A proline in a surface loop marks this site on the YbhB/YbcL family Raf kinase inhibitor-like protein from Enterobacteriaceae. Strands, further loops and a little helix make up the rest.

Target sequence: MKTPLIGLSALLLSSCFTAQAEGLFILQSPAFTDNAMLDKQYAGNAKDNPNCTGKNLSPPVVWSNPPTNTQSFALLVHDPEGGKGLGVTHLVAYNIPASATGFTANELRDGKGFTGGKNTPGSPAWHGPCPPPGSGAHHYTWTLIATDLRADALPAGLTREELLGKLKGHALAAAGLISRFGQ

Starting minibinder, the initial baseline: QSQMERFKKLAEKYIPREKLQEALNDLFTVFAKNPSKEEARRKVREKAKKYGIKDPDGLFKLFKKFFGL

Structure prediction before any mutation:
């Protein structure tokens, strides 16, 4: 009596489902839903840029269910529409401890709990949105990367590109979130 | 110790430990919708039975302090 090949396929599916029992690696904010407009208070405040109309407060973020072998995180905020499509990076944060589950209000502005890189304006911390008026609401993409690097592995001052180069072969998973802002 | 760890420890005064993460996740979703202060306070009170929240008004003030809401 030849058993149908369907039974073998069912066993393989059961193995896949056991991997999903731990929950999804997710990034959220208590200040906005995914793809929603940021409050103006989070926009940039650079004195020499008339498009900066906010207070440069940094929004809180929270995450859950990182891979169990996570040793640190990196967090990037990047606007691919910025610079007329060449991209503007607003935050380069890394060496975030594996025990971290988020940032409260203004920790990203104040450089608390991470090693600061170099965003496009040249700052080691949060630089809020400053989109040209009438250019539509940009997509400020938050990417949280779980890594197998220790939370002391990387030097300060890395750009987004340099950080991604250092993470090659060390990234375990990512979680994403989009905030919008336009004026 | 991070401000998020400090917040979670303080939140245990209001939310039973076994419900803590579920309640926090639900309340983060509530605040993410940018409700008015009165609406947010009301929603925290409405969830008190589900999560066993003690002193919902105190918990609301704790959220305001740590998350700038």
């Amino acid at each position: 009596m030849k058993t149908p090949l369907i039974g073998l396929s069912a066993l393989l599916l059961s193995s896949c489902f056991t991997a999903q029992a731990e929950g999804l690696f997710i990034l959220q904010s208590p200040a906005f839903t995914d793809n929603a407009m940021l409050d103006k208070q989070y926009a940039g405040n650079a004195k020499d840029n008339p498009n900066c109309t906010g207070k440069n407060l940094s929004p809180p973020v929270v995450w859950s269910n990182p891979p169990t072998n996570t040793q640190s995180f990196a967090l990037l905020v990047h606007d691919p529409e910025g610079g007329k499509g060449l991209g503007v990076t607003h935050l380069v944060a890394y060496n975030i401890p594996a025990s971290a589950t988020g940032f409260t209000a203004n920790e990203l502005r104040d450089g608390k709990g991470f090693t600061g890189g170099k965003n496009t304006p040249g700052s080691p911390a949060w630089h809020g949105p400053c989109p040209p008026p009438g250019s539509g609401a940009h997509h400020y993409t938050w990417t949280l990367i779980a890594t197998d690097l220790r939370a002391d592995a990387l030097p300060a001052g890395l750009t987004r590109e340099e950080l991604l180069g250092k993470l090659k072969g060390h990234a375990l998973a990512a979680a994403g979130l989009i905030s919008r802002f336009g004026q | 110790q991070s401000q998020m760890e400090r917040f979670k420890k303080l939140a245990e005064k209001y939310i039973p430990r076994e419900k803590l993460q579920e309640a926090l996740n639900d309340l983060f979703t509530v605040f993410a919708k940018n409700p008015s202060k009165e609406e947010a306070r009301r929603k925290v009170r409405e969830k008190a039975k589900k999560y066993g929240i003690k002193d919902p008004d105190g918990l609301f003030k704790l959220f305001k302090k740590f998350f700038g809401l």

All structures here are computed, and each effect on binding is judged from those models rather than measured.

## Trial 1: position 4

Problem: What happens on changing methionine 4 to glutamine in the binder's first helix?

Solution: Predicted binding is far weaker, and the baseline stays. Met4 lies against target Val62, Gly102, Phe103 and Thr104, whereas the mutant cannot be placed reliably. Glutamine has a similar reach, but its polar amide probably suits this patch poorly.

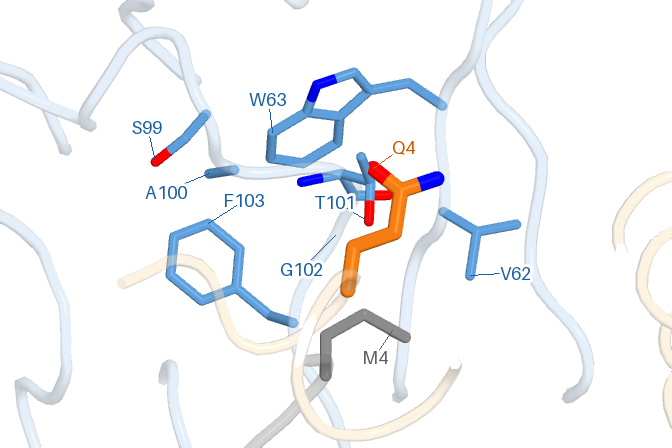
Methionine 4 to glutamine, overlaid on the baseline pose near target Val62, Gly102 and Phe103, with the old side chain gray, the new one orange and target residues blue. Only one of the repeated predictions is pictured each time, with dashes for its possible hydrogen bonds; the text goes by what most predictions agree on, which may be fewer bonds.

## Trial 2: position 66

Problem: What does phenylalanine 66 to leucine do in the binder's fourth helix?

Solution: It is predicted to be very harmful and is dropped. Phe66 rests on target Thr104 and forms a backbone hydrogen bond with Ala105; with leucine, the pose is uncertain. Leucine has the same backbone groups, so the missing ring is the likelier cause.

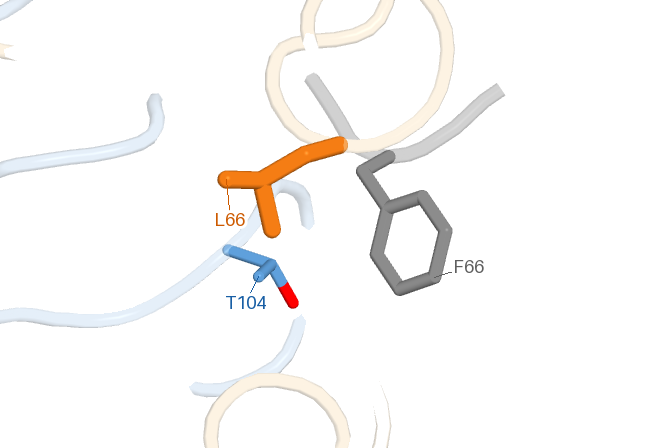
Phenylalanine 66 to leucine, beside target Thr104.

## Trial 3: positions 4 and 69

Problem: How does the binder fare with methionine 4 to glutamine plus leucine 69 to serine?

Solution: Much weaker binding is predicted, so neither is kept. Leu69, in the binder's tail, covers target Pro30 and Ala31, and serine offers less nonpolar surface. No dependable complex emerges, but Gln4 has that effect alone, so serine's part is unknown.

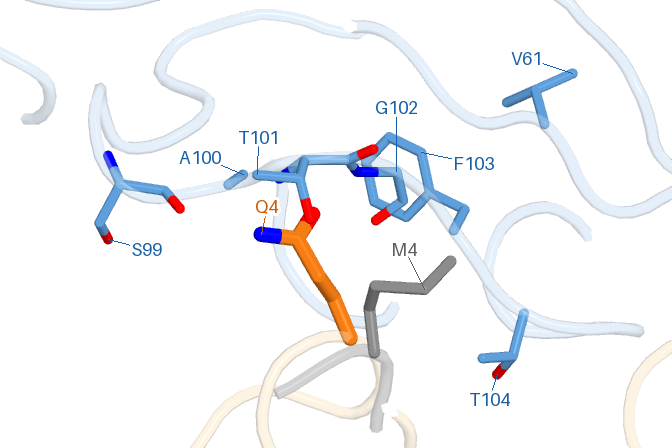
Methionine 4 to glutamine in the double mutant, overlaid on the baseline pose near target Gly102, Phe103 and Thr104.

## Trial 4: position 4

Problem: What follows from methionine 4 to arginine?

Solution: Predicted binding falls sharply, and the mutation is discarded. The model no longer settles on a pose. Arginine is longer and charged, and burying it where methionine meets target Val62 and Phe103 would probably be costly.

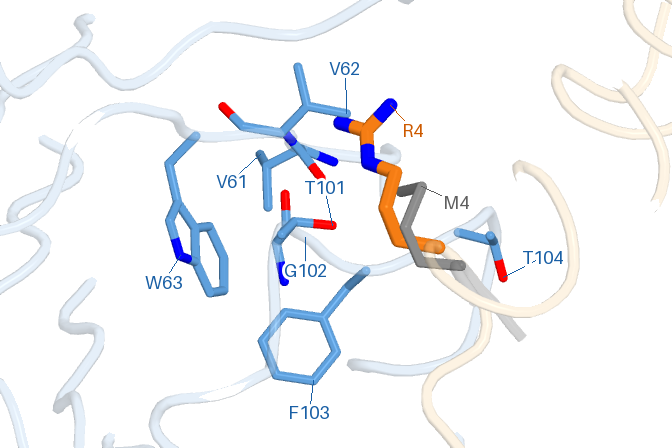
Methionine 4 to arginine, overlaid on the baseline pose near target Val62, Phe103 and Thr104.

## Trial 5: position 67

Problem: What is the effect of phenylalanine 67 to methionine in the fourth helix?

Solution: The prediction is for far weaker binding, leaving the baseline unchanged. Phe67 bridges target Pro30, Pro60 and Thr104, while the mutant's placement is doubtful. Flat aromatic rings stack well on proline, which a flexible methionine may be unable to imitate.

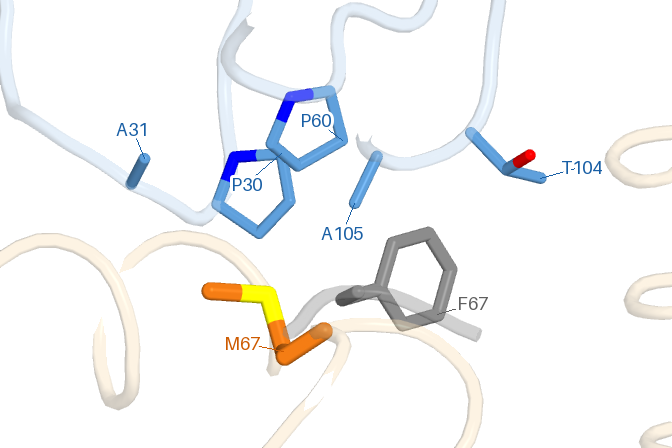
Phenylalanine 67 to methionine, near target Pro30, Pro60 and Thr104.

## Trial 6: positions 31 and 67

Problem: What comes of combining phenylalanine 31 to glycine with phenylalanine 67 to tyrosine?

Solution: The pair is predicted to be very harmful and is set aside. Both original rings touch target Pro30, and the mutant has no trustworthy pose. Glycine removes a ring and may loosen the second helix, while tyrosine brings a hydroxyl to a largely nonpolar patch. Either could be responsible.

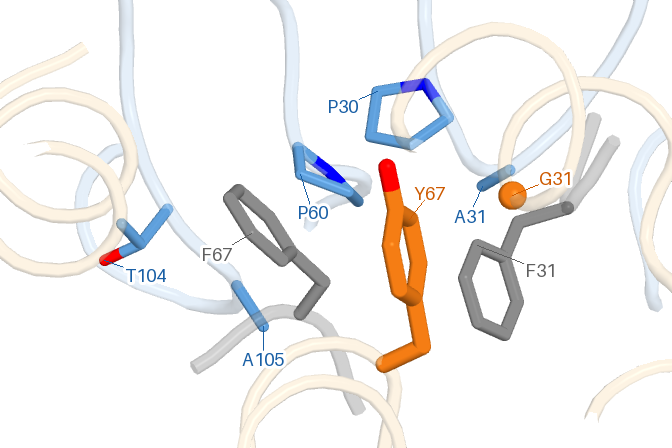
Phenylalanine 31 to glycine and phenylalanine 67 to tyrosine, overlaid on the baseline pose near target Pro30, Pro60 and Thr104.

## Trial 7: position 4

Problem: How does methionine 4 to leucine turn out?

Solution: Binding is predicted to be much weaker, so Met4 stays. Its contacts with target Val62 and Gly102 through Thr104 give way to an uncertain arrangement. Leucine is also hydrophobic, which suggests that methionine's slim, unbranched shape matters too.

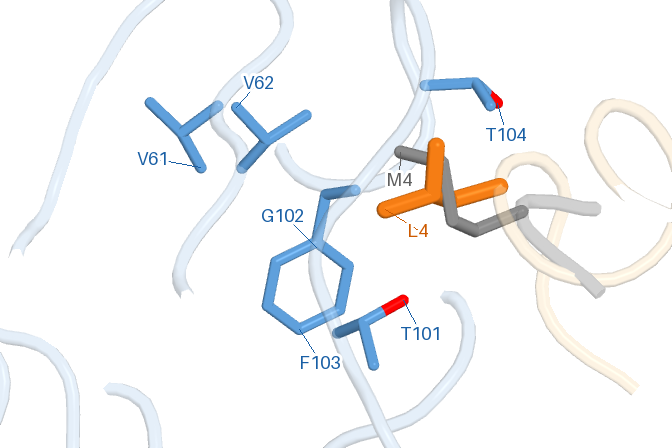
Methionine 4 to leucine, overlaid on the baseline pose near target Val62, Gly102 and Phe103.

## Trial 8: position 4

Problem: And what about methionine 4 to tyrosine?

Solution: This is predicted to be strongly harmful and is not retained. The binder finds no convincing position, perhaps because a rigid ring cannot follow methionine's path between target Val62 and the Gly102 loop.

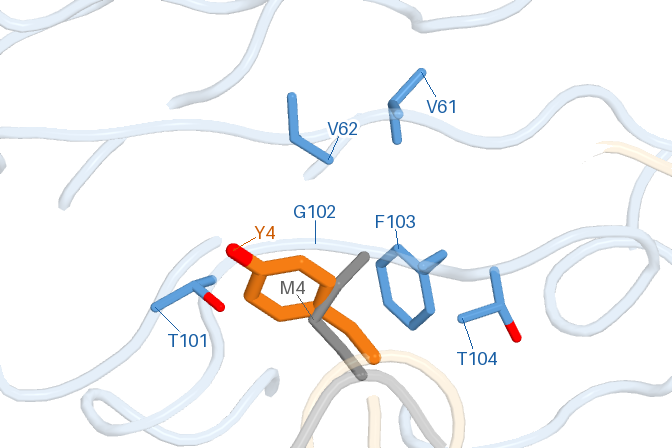
Methionine 4 to tyrosine, overlaid on the baseline pose near target Val62, Gly102 and Thr104.

## Trial 9: position 31

Problem: What does phenylalanine 31 to tryptophan do in the second helix?

Solution: It greatly weakens predicted binding, and the baseline stands. Phe31 leans on target Pro30, but the mutant's contacts cannot be read with confidence. Tryptophan is still aromatic, so its larger double ring may simply fit badly.

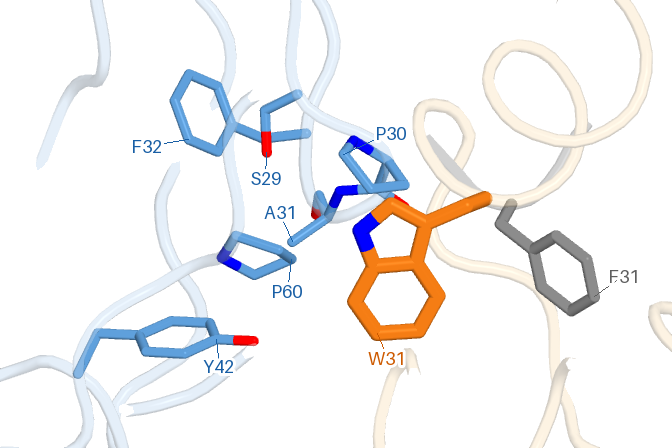
Phenylalanine 31 to tryptophan, overlaid on the baseline pose near target Pro30, Ala31 and Pro60.

## Trial 10: position 3

Problem: What results from glutamine 3 to leucine in the first helix?

Solution: Far weaker binding is expected, and the mutation is left behind. Gln3 sits against target Thr104 and Glu107; with leucine, the docking is unresolved. A hydroxyl and a carboxylate plausibly prefer a polar neighbour.

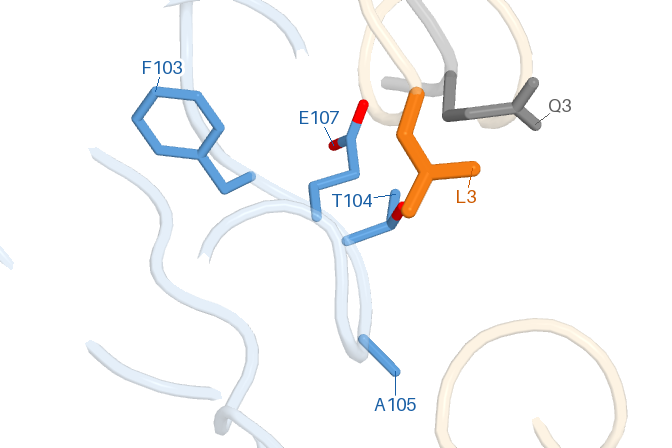
Glutamine 3 to leucine, overlaid on the baseline pose near target Thr104 and Glu107.

## Trial 11: position 67

Problem: How does phenylalanine 67 to leucine compare with the baseline?

Solution: Its predicted binding is much weaker, so Phe67 remains. No reliable pose replaces the ring's contacts with target Pro30, Pro60 and Thr104. As with methionine, hydrophobicity without a broad, flat face seems insufficient.

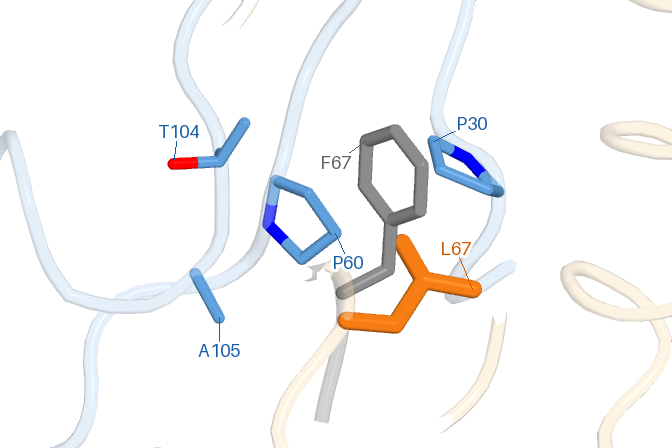
Phenylalanine 67 to leucine, overlaid on the baseline pose near target Pro30, Pro60 and Thr104.

## Trial 12: position 32

Problem: What happens with alanine 32 to tryptophan in the second helix?

Solution: The mutation is predicted to be very harmful and is not adopted. Binder Ala32 nestles against target Pro30, Phe32 and Thr33, making backbone hydrogen bonds with Pro30 and Thr33. The mutant's position is unclear; tryptophan's bulk probably prevents so close an approach.

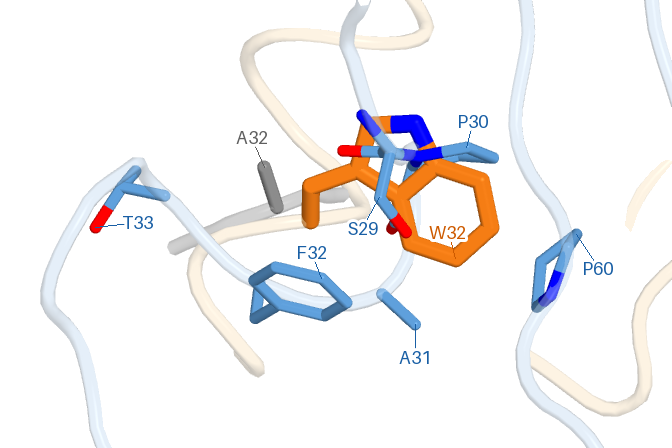
Alanine 32 to tryptophan, overlaid on the baseline pose near target Pro30, Phe32 and Thr33.

## Trial 13: position 8

Problem: What follows from lysine 8 to arginine in the first helix?

Solution: Predicted binding is stronger, and this becomes the baseline. Lys8 hydrogen-bonds to target Thr101, whereas Arg8 keeps the positive charge but only grazes that residue. The contacts do not explain the gain.

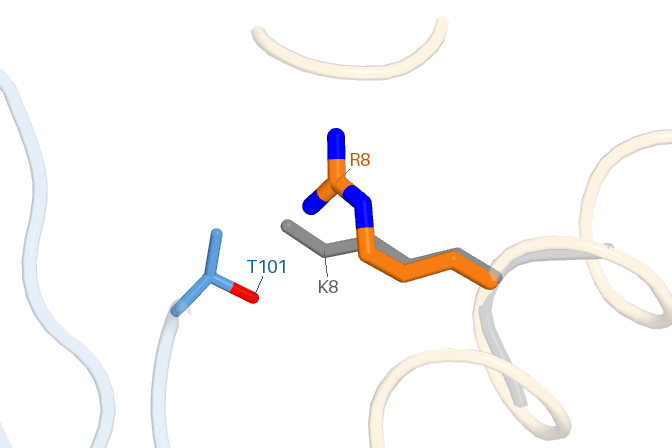
Lysine 8 to arginine, beside target Thr101.

## Trial 14: position 3

Problem: What is the effect of glutamine 3 to asparagine?

Solution: It is predicted to be helpful and joins Arg8 in the baseline. Asn3 meets target Thr104 and Glu107 just as Gln3 does. Unlike leucine it preserves the amide, and its shorter chain may fit more neatly, though the unchanged contacts cannot confirm this.

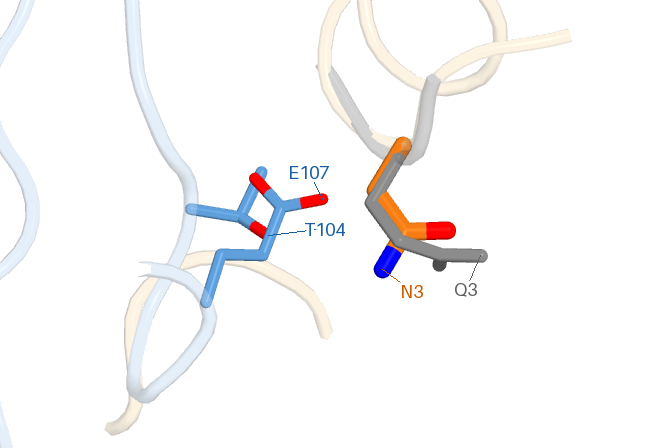
Glutamine 3 to asparagine, beside target Thr104 and Glu107.

## Trial 15: positions 28 and 29

Problem: What comes of phenylalanine 28 to tyrosine together with threonine 29 to glutamine in the second helix?

Solution: Stronger binding is predicted, and both enter the baseline. Binder Tyr28 keeps phenylalanine's contacts with target Pro30 and Val62 and also reaches target Gln28, whose amide may suit the added hydroxyl. Binder Gln29, like the threonine before it, only brushes that glutamine. Elsewhere, binder Phe67 gains contact with Val62, while Met4 loses contact with Thr101. Neither mutation is tested alone, so the credit cannot be divided.

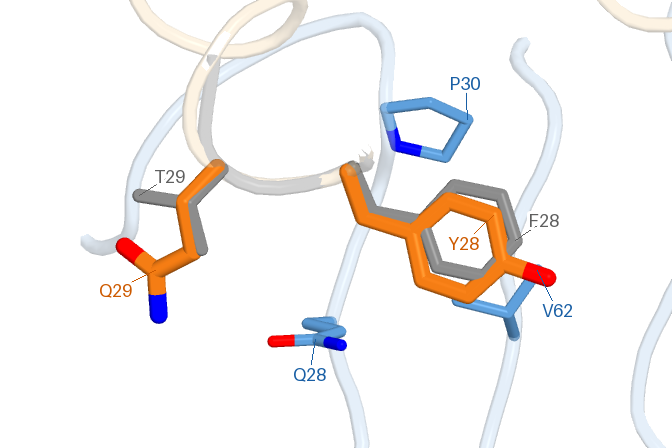
Phenylalanine 28 to tyrosine and threonine 29 to glutamine, near target Gln28, Pro30 and Val62.

## What the target wants

The best design carries Asn3, Arg8, Tyr28 and Gln29, and its predicted binding is far stronger than the starting design's. Its interface is modelled with confidence and includes a hydrogen bond from binder Asn25 to target Gln28.

Final sequence: QSNMERFRKLAEKYIPREKLQEALNDLYQVFAKNPSKEEARRKVREKAKKYGIKDPDGLFKLFKKFFGL

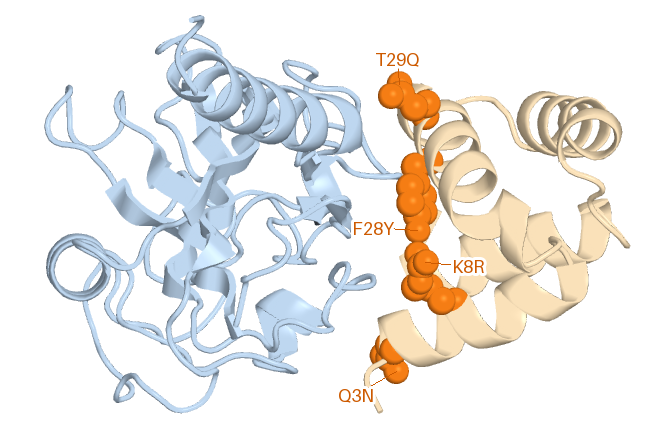
The whole final complex, with the target pale blue, the binder pale orange and side chains that differ from the start as orange spheres.

The predictions favor a closely fitted hydrophobic centre. On the binder, that means slender Met4 against target Val62 and Gly102 through Thr104, Phe31 and Phe67 around target Pro30, and Phe66 on target Thr104. Small Ala32 suits the close backbone approach to target Pro30 and Thr33. Leu69 also covers Pro30, though its importance is not isolated.

Around this centre, the predictions favor polar groups on the binder: a short amide at position 3, arginine at 8, and Tyr28 with Gln29 facing target Gln28. They argue against leucine at 3, tryptophan at 31 or 32, and removing the rings at 66 or 67. At position 4, every polar, charged, branched or aromatic replacement tried is predicted to be harmful.